Designing a minibinder against YabP

A phenylalanine sits on a strand of the target site, in a stretch otherwise crowded with charged residues. The protein is the sporulation protein YabP from Brockia lithotrophica, and its partner here is a helical minibinder of 90 residues. Nothing has been measured experimentally: the structures and the effects on binding are all computational predictions.

Target sequence: MVANAGHELALKGRKYLAVSGVVKVDRFDDEEFLVETGEGYLLIRGEGLTLRHLDVEVGDIAIEGRIDEMLYLEEGPGRERRGLFGKLFG

Starting binder: MSEEELEEFAKRFVAAWEAEKKGGGKIDLTELAAQIEDPEDMVKILNLFQEEAKKLPGESEGDRRRRRYILARFLNAFMEIMRRRRRRNQ

Here is the predicted structure of the unmutated complex.
């Protein structure tokens, strides 16, 4: 149970994205990855995305391809709402 | 695993995916993932599966959506198996 300030994103040239602190991958293909991290669900969208590297011991993955969007989701997969804004304001 | 073995594995995985789409049986993703010992091989197999799956004609949007989850479940099963293996080696 590591309070891991080590959830990090390292984006190189919008073509290579290293993601640390990955707990689980909820879905992925060549257009998107949805991953669970210590800081929440992270949606990554792009084109030609492939998994490039996997380190199970530390929970690291690397994604190669054109990265278009990186978005933290408050409510998890299948719902792309920003935290509690919908409940508070709607 | 040799490159030939990786390609054969990926093709068997694609064939199982095609059979599942037609209602011909459920893929045992844990059993498949247990056959892989090296994360580098897992990465290669996932990429090969995606390349082969793109060649399949007539895949519906629903099939593509399901494939995303199948890929993620396969990867997660592998990660869980690897975490168990690491604990046994210590």
């Amino acid at each position: 149970m590591v309070a891991n300030a080590g959830h990090e994103l390292a984006l190189k040239g919008r073509k290579y994205l290293a993601v640390s602190g990955v707990v689980k991958v909820d879905r992925f293909d060549d257009e998107e990855f949805l991953v669970e991290t210590g800081e929440g669900y992270l949606l990554i969208r792009g084109e030609g995305l492939t998994l490039r590297h996997l380190d199970v011991e530390v929970g690291d993955i690397a994604i190669e391809g054109r990265i278009d969007e990186m978005l933290y989701l408050e409510e998890g997969p299948g719902r792309e709402r920003r935290g509690l804004f919908g409940k508070l304001f709607g | 695993m040799s490159e030939e073995e990786l390609e054969e594995f990926a093709k068997r995985f694609v064939a199982a995916w095609e059979a599942e789409k037609k209602g011909g049986g459920k893929i045992d993703l844990t059993e498949l993932a247990a056959q892989i010992e090296d994360p580098e091989d897992m990465v290669k197999i996932l990429n090969l599966f995606q390349e082969e799956a793109k060649k399949l004609p007539g895949e519906s949007e629903g099939d593509r959506r399901r494939r995303r989850y199948i890929l993620a479940r396969f990867l997660n099963a592998f990660m869980e198996i690897m975490r168990r293996r690491r604990r046994r080696n210590q």

That phenylalanine is target F28, and the binder initially meets it with L46 from helix 3 and with R68 and L71 from helix 4, along with L75. These helices also reach a second stretch of the target, from L51 to E57. Each design is made from the best so far, the incumbent, and compared with it. Replacements always refer to the binder.

The first design combines K54P, L71Y and A72L, and is predicted to weaken binding greatly. Proline removes the salt bridge from binder K54 to target D30 and probably strains helix 3. On helix 4, Y71 only grazes target F28, while the bulkier L72 reaches it. Binder L46 and R68 both lose their packing against that ring, which suggests crowding, though the replacements cannot be judged separately.

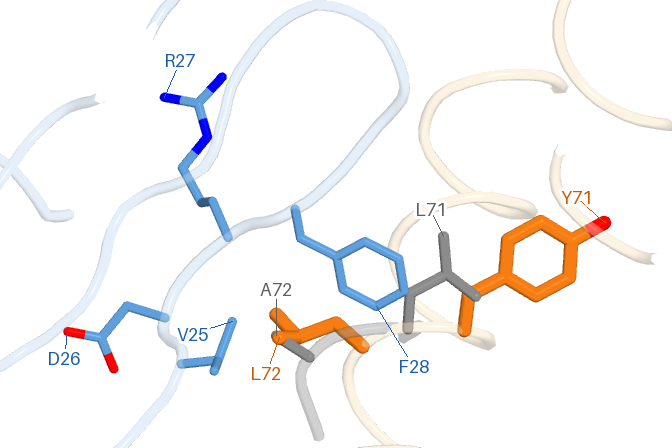
A72L and L71Y beside target V25 to F28, with old side chains in gray, new ones in orange and target residues in blue. These views use one predicted model apiece and draw its polar contacts as dashes; some don't hold up in repeat predictions, and the text doesn't count them.

With Q50L alone, predicted affinity rises. The glutamine on helix 3 lay against target D29; leucine keeps that contact and adds target F28. The likely gain is a fuller nonpolar cover for the ring, supplied by a residue comfortable in a helix. This design becomes the incumbent.

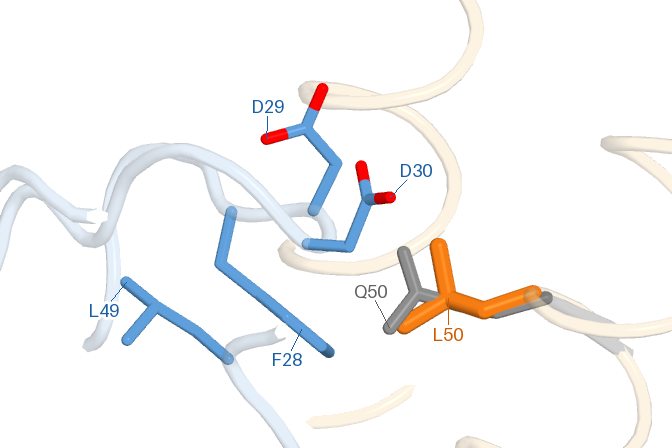
Q50L with target F28, D29, D30 and L49.

M42Y, N76W and R83W together have a strongly negative predicted effect. Y42 makes firmer contact with target L54 than methionine did, and position 83 stays peripheral. On helix 4, however, W76 gives up the asparagine's hydrogen bond to the backbone of target V25, which may leave that strand without a polar partner. Binder V43 also loses target R52 and H53.

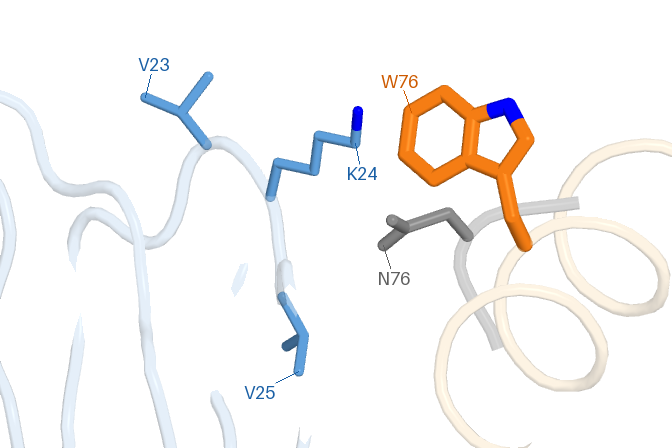
N76W near target V23, K24 and V25.

L75A by itself gives a much poorer predicted binder. From helix 4, the leucine spans target V25, F28 and L54, linking both stretches of the site. Alanine retains only a faint touch on F28, so the replacement presumably leaves a hollow in the hydrophobic center of the interface.

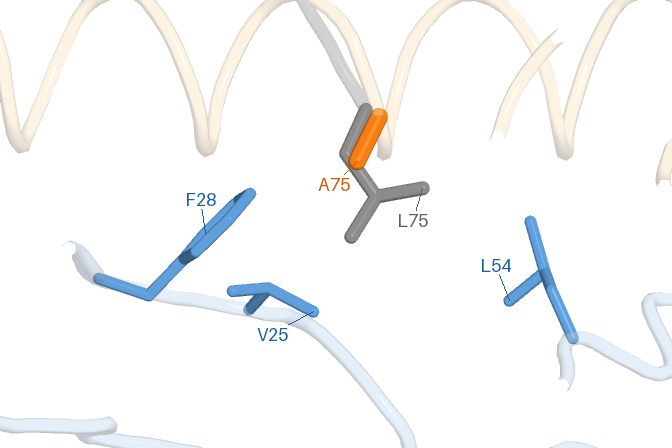
L75A with target V25, F28 and L54.

A72G leaves predicted affinity essentially unchanged. The alanine rests against target V25, D26 and R27, and glycine merely brushes the same strand. The methyl group apparently contributes little, and the incumbent stays.

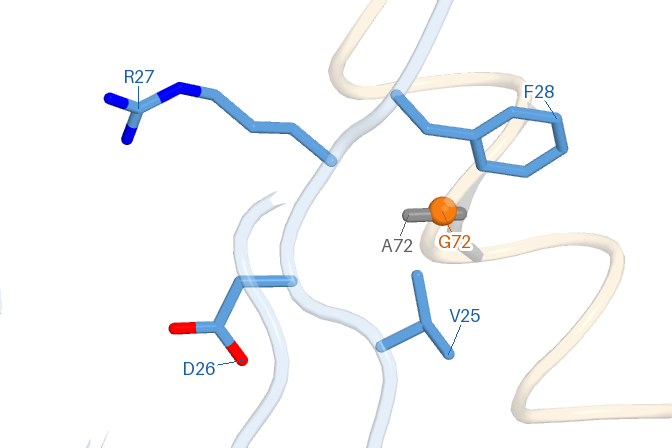
A72G along target V25 to F28.

The design with V43Q, R68Y and Y69D underperforms badly in silico. Q43 adds hydrogen bonds to the backbone of target R52 and H53, but helix 4 gives up a good deal. Binder R68 had a salt bridge to target D29 and a backbone-to-backbone hydrogen bond with F28, and tyrosine keeps neither. D69 also loses target R27. Removing a positive charge and adding a negative one near an acidic patch is a plausible cause.

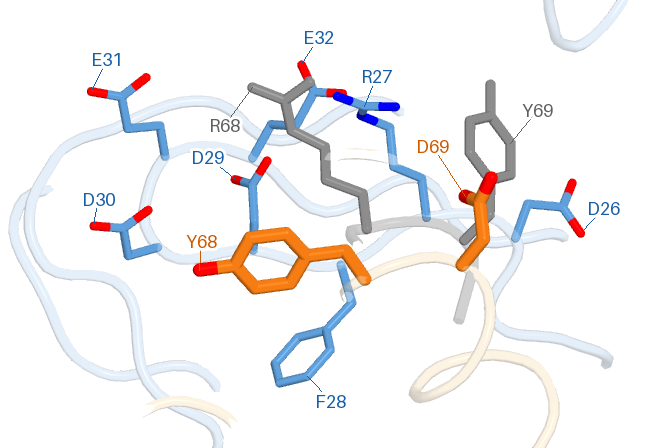
R68Y and Y69D facing target D26 to E32.

Predicted affinity falls sharply with V43L, R64E and A72V. L43 trades target R52 for L54, and position 64 makes no lasting contact with either side chain. V72 shifts from target V25 toward F28, while binder R68 loses its backbone hydrogen bond and binder L50 loses target D29. Extra bulk at 72 may be holding the helix off the strand, although the other replacements could contribute.

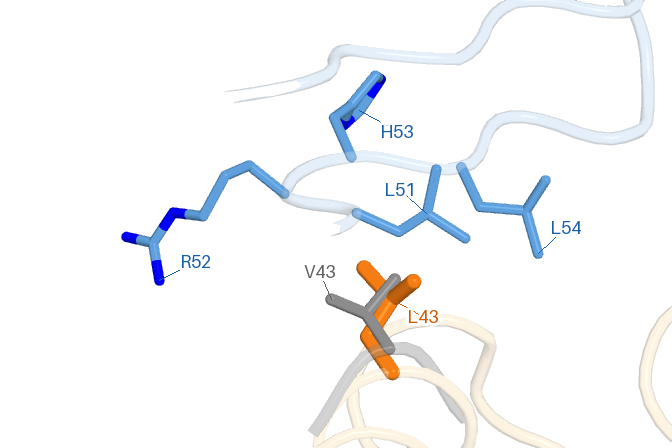
V43L against target L51 to L54.

For L50R, L71Y and R83Q, the predicted effect is negative. R50 abandons the leucine's contacts with target F28 and D29, and forms no salt bridge despite the nearby acids. Y71 touches both those residues, but binder L75 loses F28; Q83 remains marginal. The result fits a preference for leucines around the ring without isolating either position.

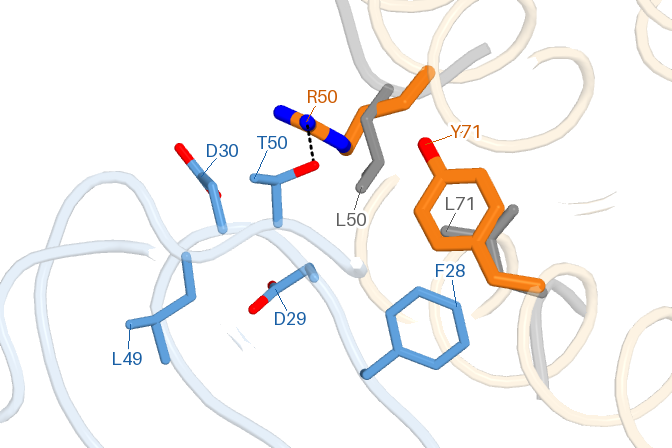
L50R and L71Y near target F28, D29, D30, L49 and T50.

Combining L71V, A72L and R86M is predicted to weaken binding substantially. V71 still meets target F28, and L72 touches the same residues as alanine. M86 gains target V56 at the expense of the salt bridge to E57. Binder R68 again loses target R27 and its backbone bond to F28, strengthening the suspicion that position 72 has little room.

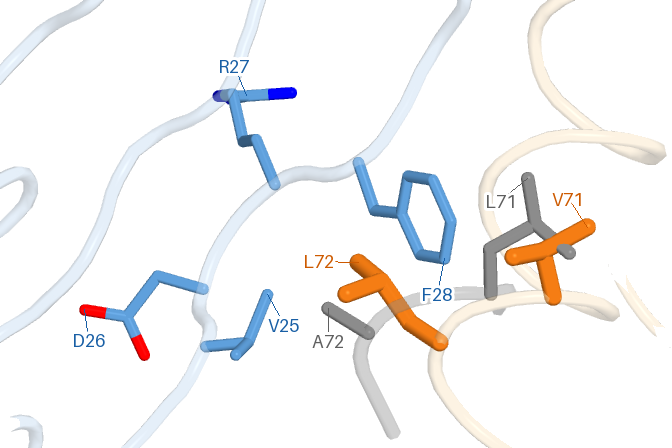
A72L and L71V beside target V25 to F28.

K26L, A34K and Y69R make no appreciable difference to predicted binding. Binder positions 26, in a loop, and 34, on helix 2, have no persistent contact with the target before or after. R69 only skims target D26 and R27, where tyrosine lay against R27, so that aromatic contact seems dispensable. These replacements are not kept.

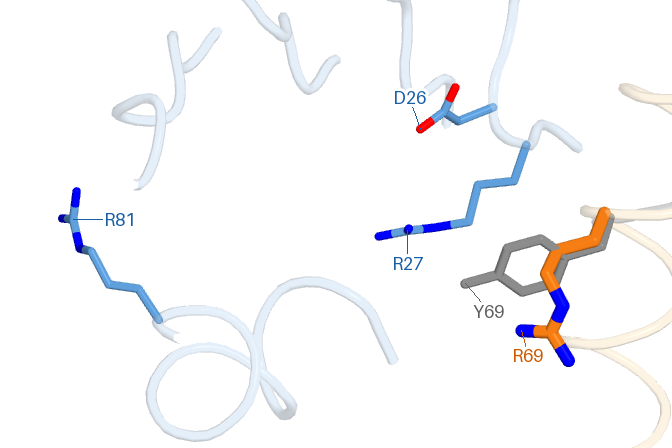
Y69R near target D26, R27 and R81.

The single replacement L46A yields a poorer predicted binder. Leucine reaches from helix 3 to target F28, and alanine can scarcely do so. The penalty is smaller than for L75A, perhaps because L46 covers one side of the ring whereas L75 ties several hydrophobic residues together.

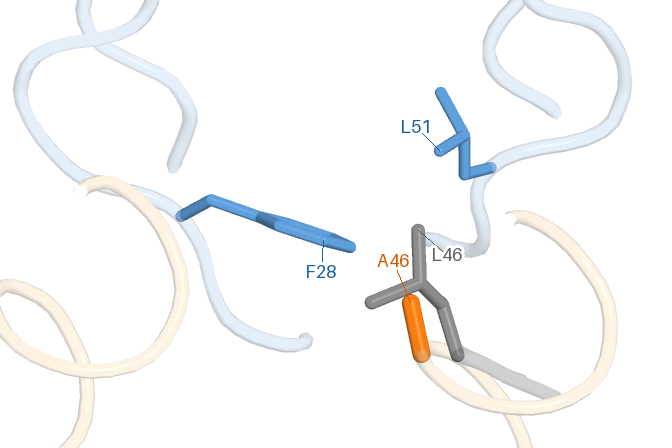
L46A with target F28 and L51.

Next, M42V, Y69Q and R83Y underperform the incumbent in silico. V42 is as marginal at target L54 as methionine was, Q69 loosens the contact with target R27, and Y83 loses an already tenuous hold. Binder M79 also slips off target V56. That may matter, but these modest changes offer no clear explanation.

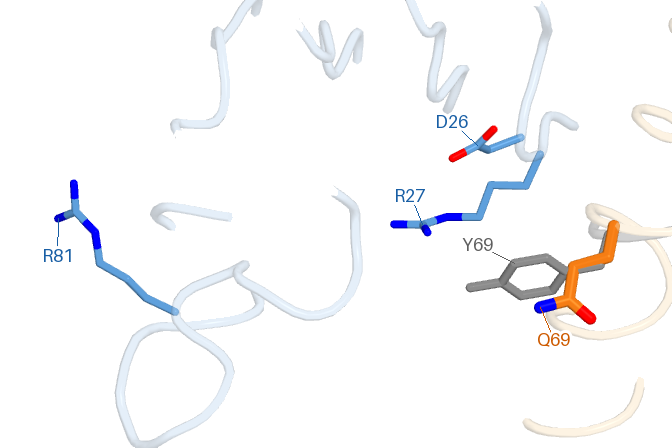
Y69Q near target D26, R27 and R81.

R64S, N76K and F78M bring a large fall in predicted affinity. S64 comes lightly against target D29, but K76 loses target K24 and the hydrogen bond to V25, and M78 loses target L54. A lysine next to target K24 may be repelled, and methionine lacks the broad face of phenylalanine. Binder R68 loses its backbone bond too, so the damage is spread along helix 4.

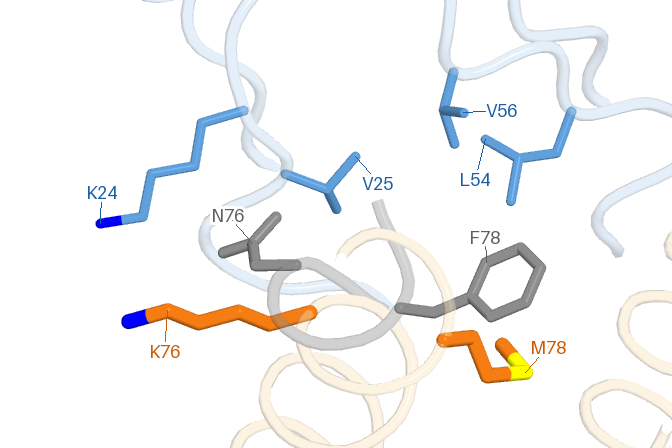
N76K and F78M with target K24, V25, L54 and V56.

The combination of N47F, Y69R and A72G outperforms the incumbent in silico. The contacts do not explain why. F47, on helix 3, forfeits the hydrogen bond to the backbone of target L51 and hardly reaches T50. R69 lies against target R27 despite their like charges, and G72 makes only light contact. Earlier designs containing Y69R or A72G were neutral, so N47F or a joint effect may be responsible, but neither is isolated. All three replacements pass into the new incumbent.

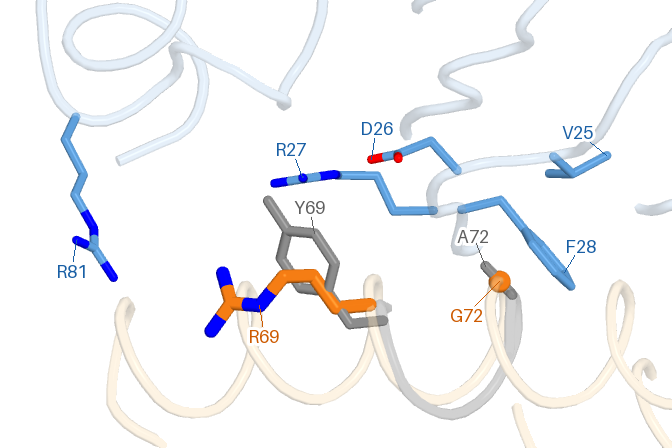
A72G and Y69R beside target V25 to F28 and R81.

F9Y, L71A and R85K produce a far poorer predicted binder. Neither position 9, on helix 1, nor position 85, on helix 4, engages the target. A71 still touches target F28, while binder V43 loses target H53. Alanine offers the ring much less surface than leucine, which makes L71A a suspect, though effects on the binder's own fold are possible.

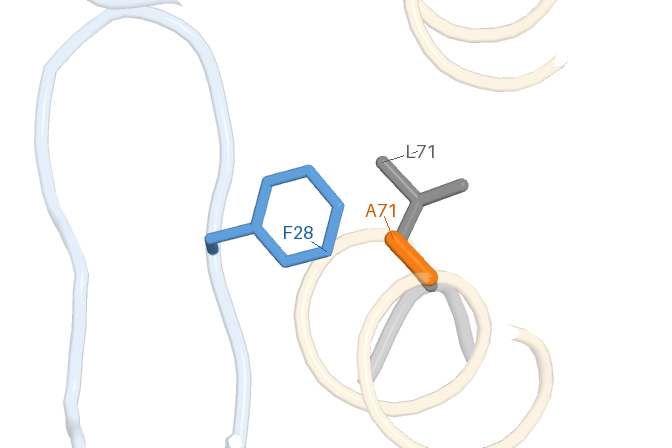
L71A next to target F28.

With F47W, R65N and R69I, the predicted effect is negative. W47 makes fuller contact with target T50, and I69 keeps target R27 without the like-charge pairing; both look harmless. N65, however, loses the packing and backbone hydrogen bond that the incumbent's R65 makes with target G90, the last residue of the chain shown. Asparagine may simply be too short, although its share of the loss is uncertain.

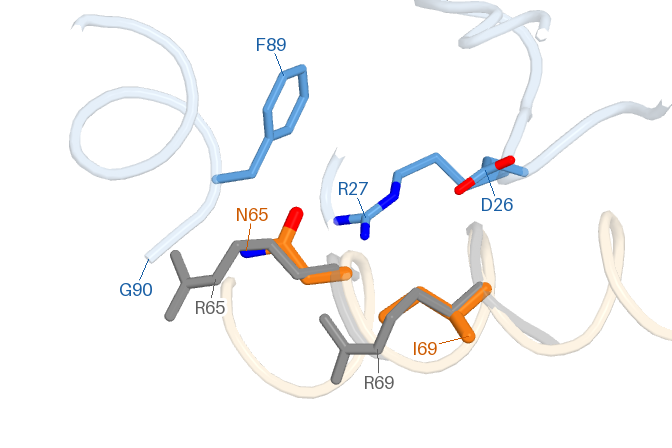
R69I and R65N with target D26, R27, F89 and G90.

F47V, R68Y and L75V are predicted to weaken binding severely. V47 stays at the fringe of target T50. Y68 hydrogen bonds to target D29, but the salt bridge and the backbone bond to F28 are gone. V75 keeps only target V25, losing F28, L51 and L54. As with L75A, a shorter side chain seems unable to span the site, though here it is not the only change.

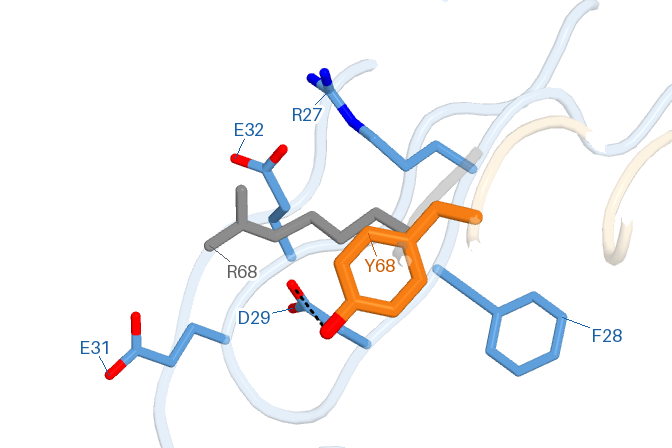
R68Y facing target R27, F28, D29, E31 and E32.

F9Y on its own has a neutral predicted effect. Neither ring engages the target from helix 1, and the incumbent stands. This suggests that the earlier loss with F9Y, L71A and R85K came from the other replacements, more plausibly L71A, since that position touches the target.

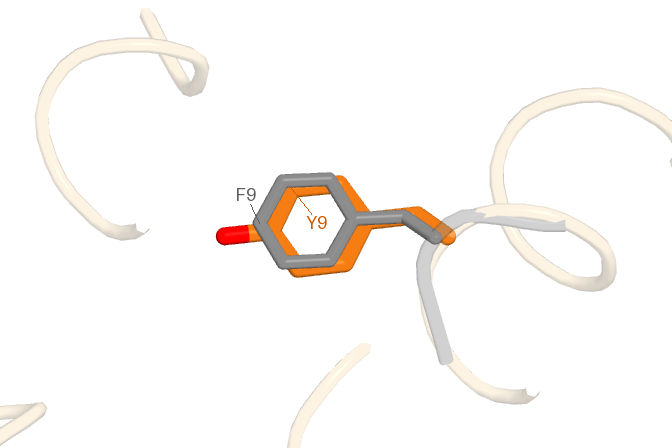
F9Y, with no target residue close enough to be drawn.

The best design overall carries N47F, Q50L, Y69R and A72G. It is a much better predicted binder than the starting sequence, and its interface is modelled with confidence.

Final binder: MSEEELEEFAKRFVAAWEAEKKGGGKIDLTELAAQIEDPEDMVKILFLFLEEAKKLPGESEGDRRRRRRILGRFLNAFMEIMRRRRRRNQ

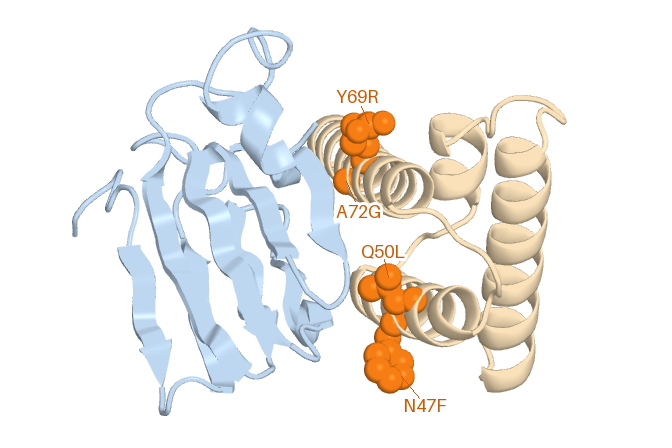
The final complex, with the target in pale blue, the binder in pale orange and side chains that differ from the start as orange spheres.

Above all, the predictions favor leucines around target F28. Single replacements support binder L46, L50 and especially L75, which also reaches target V25, L51 and L54; the case for L71 rests on combined changes. Binder V43, F78, M79 and M82 extend the nonpolar surface along target L51 to V56.

Around this core, the favored designs keep binder R68 for target D29 and the backbone of F28, and N76 for the backbone of target V25. Binder K54 and R86 pair with target D30 and E57, and R65 reaches target G90. None of these was tested alone. Position 69 accepts tyrosine or arginine, position 72 suits alanine or glycine, and the role of F47 is unresolved.

The predictions argue against shortening the leucines and, less directly, against bulk at 72, tyrosine at 68 or 71, and large side chains that break the hydrogen bond at 76.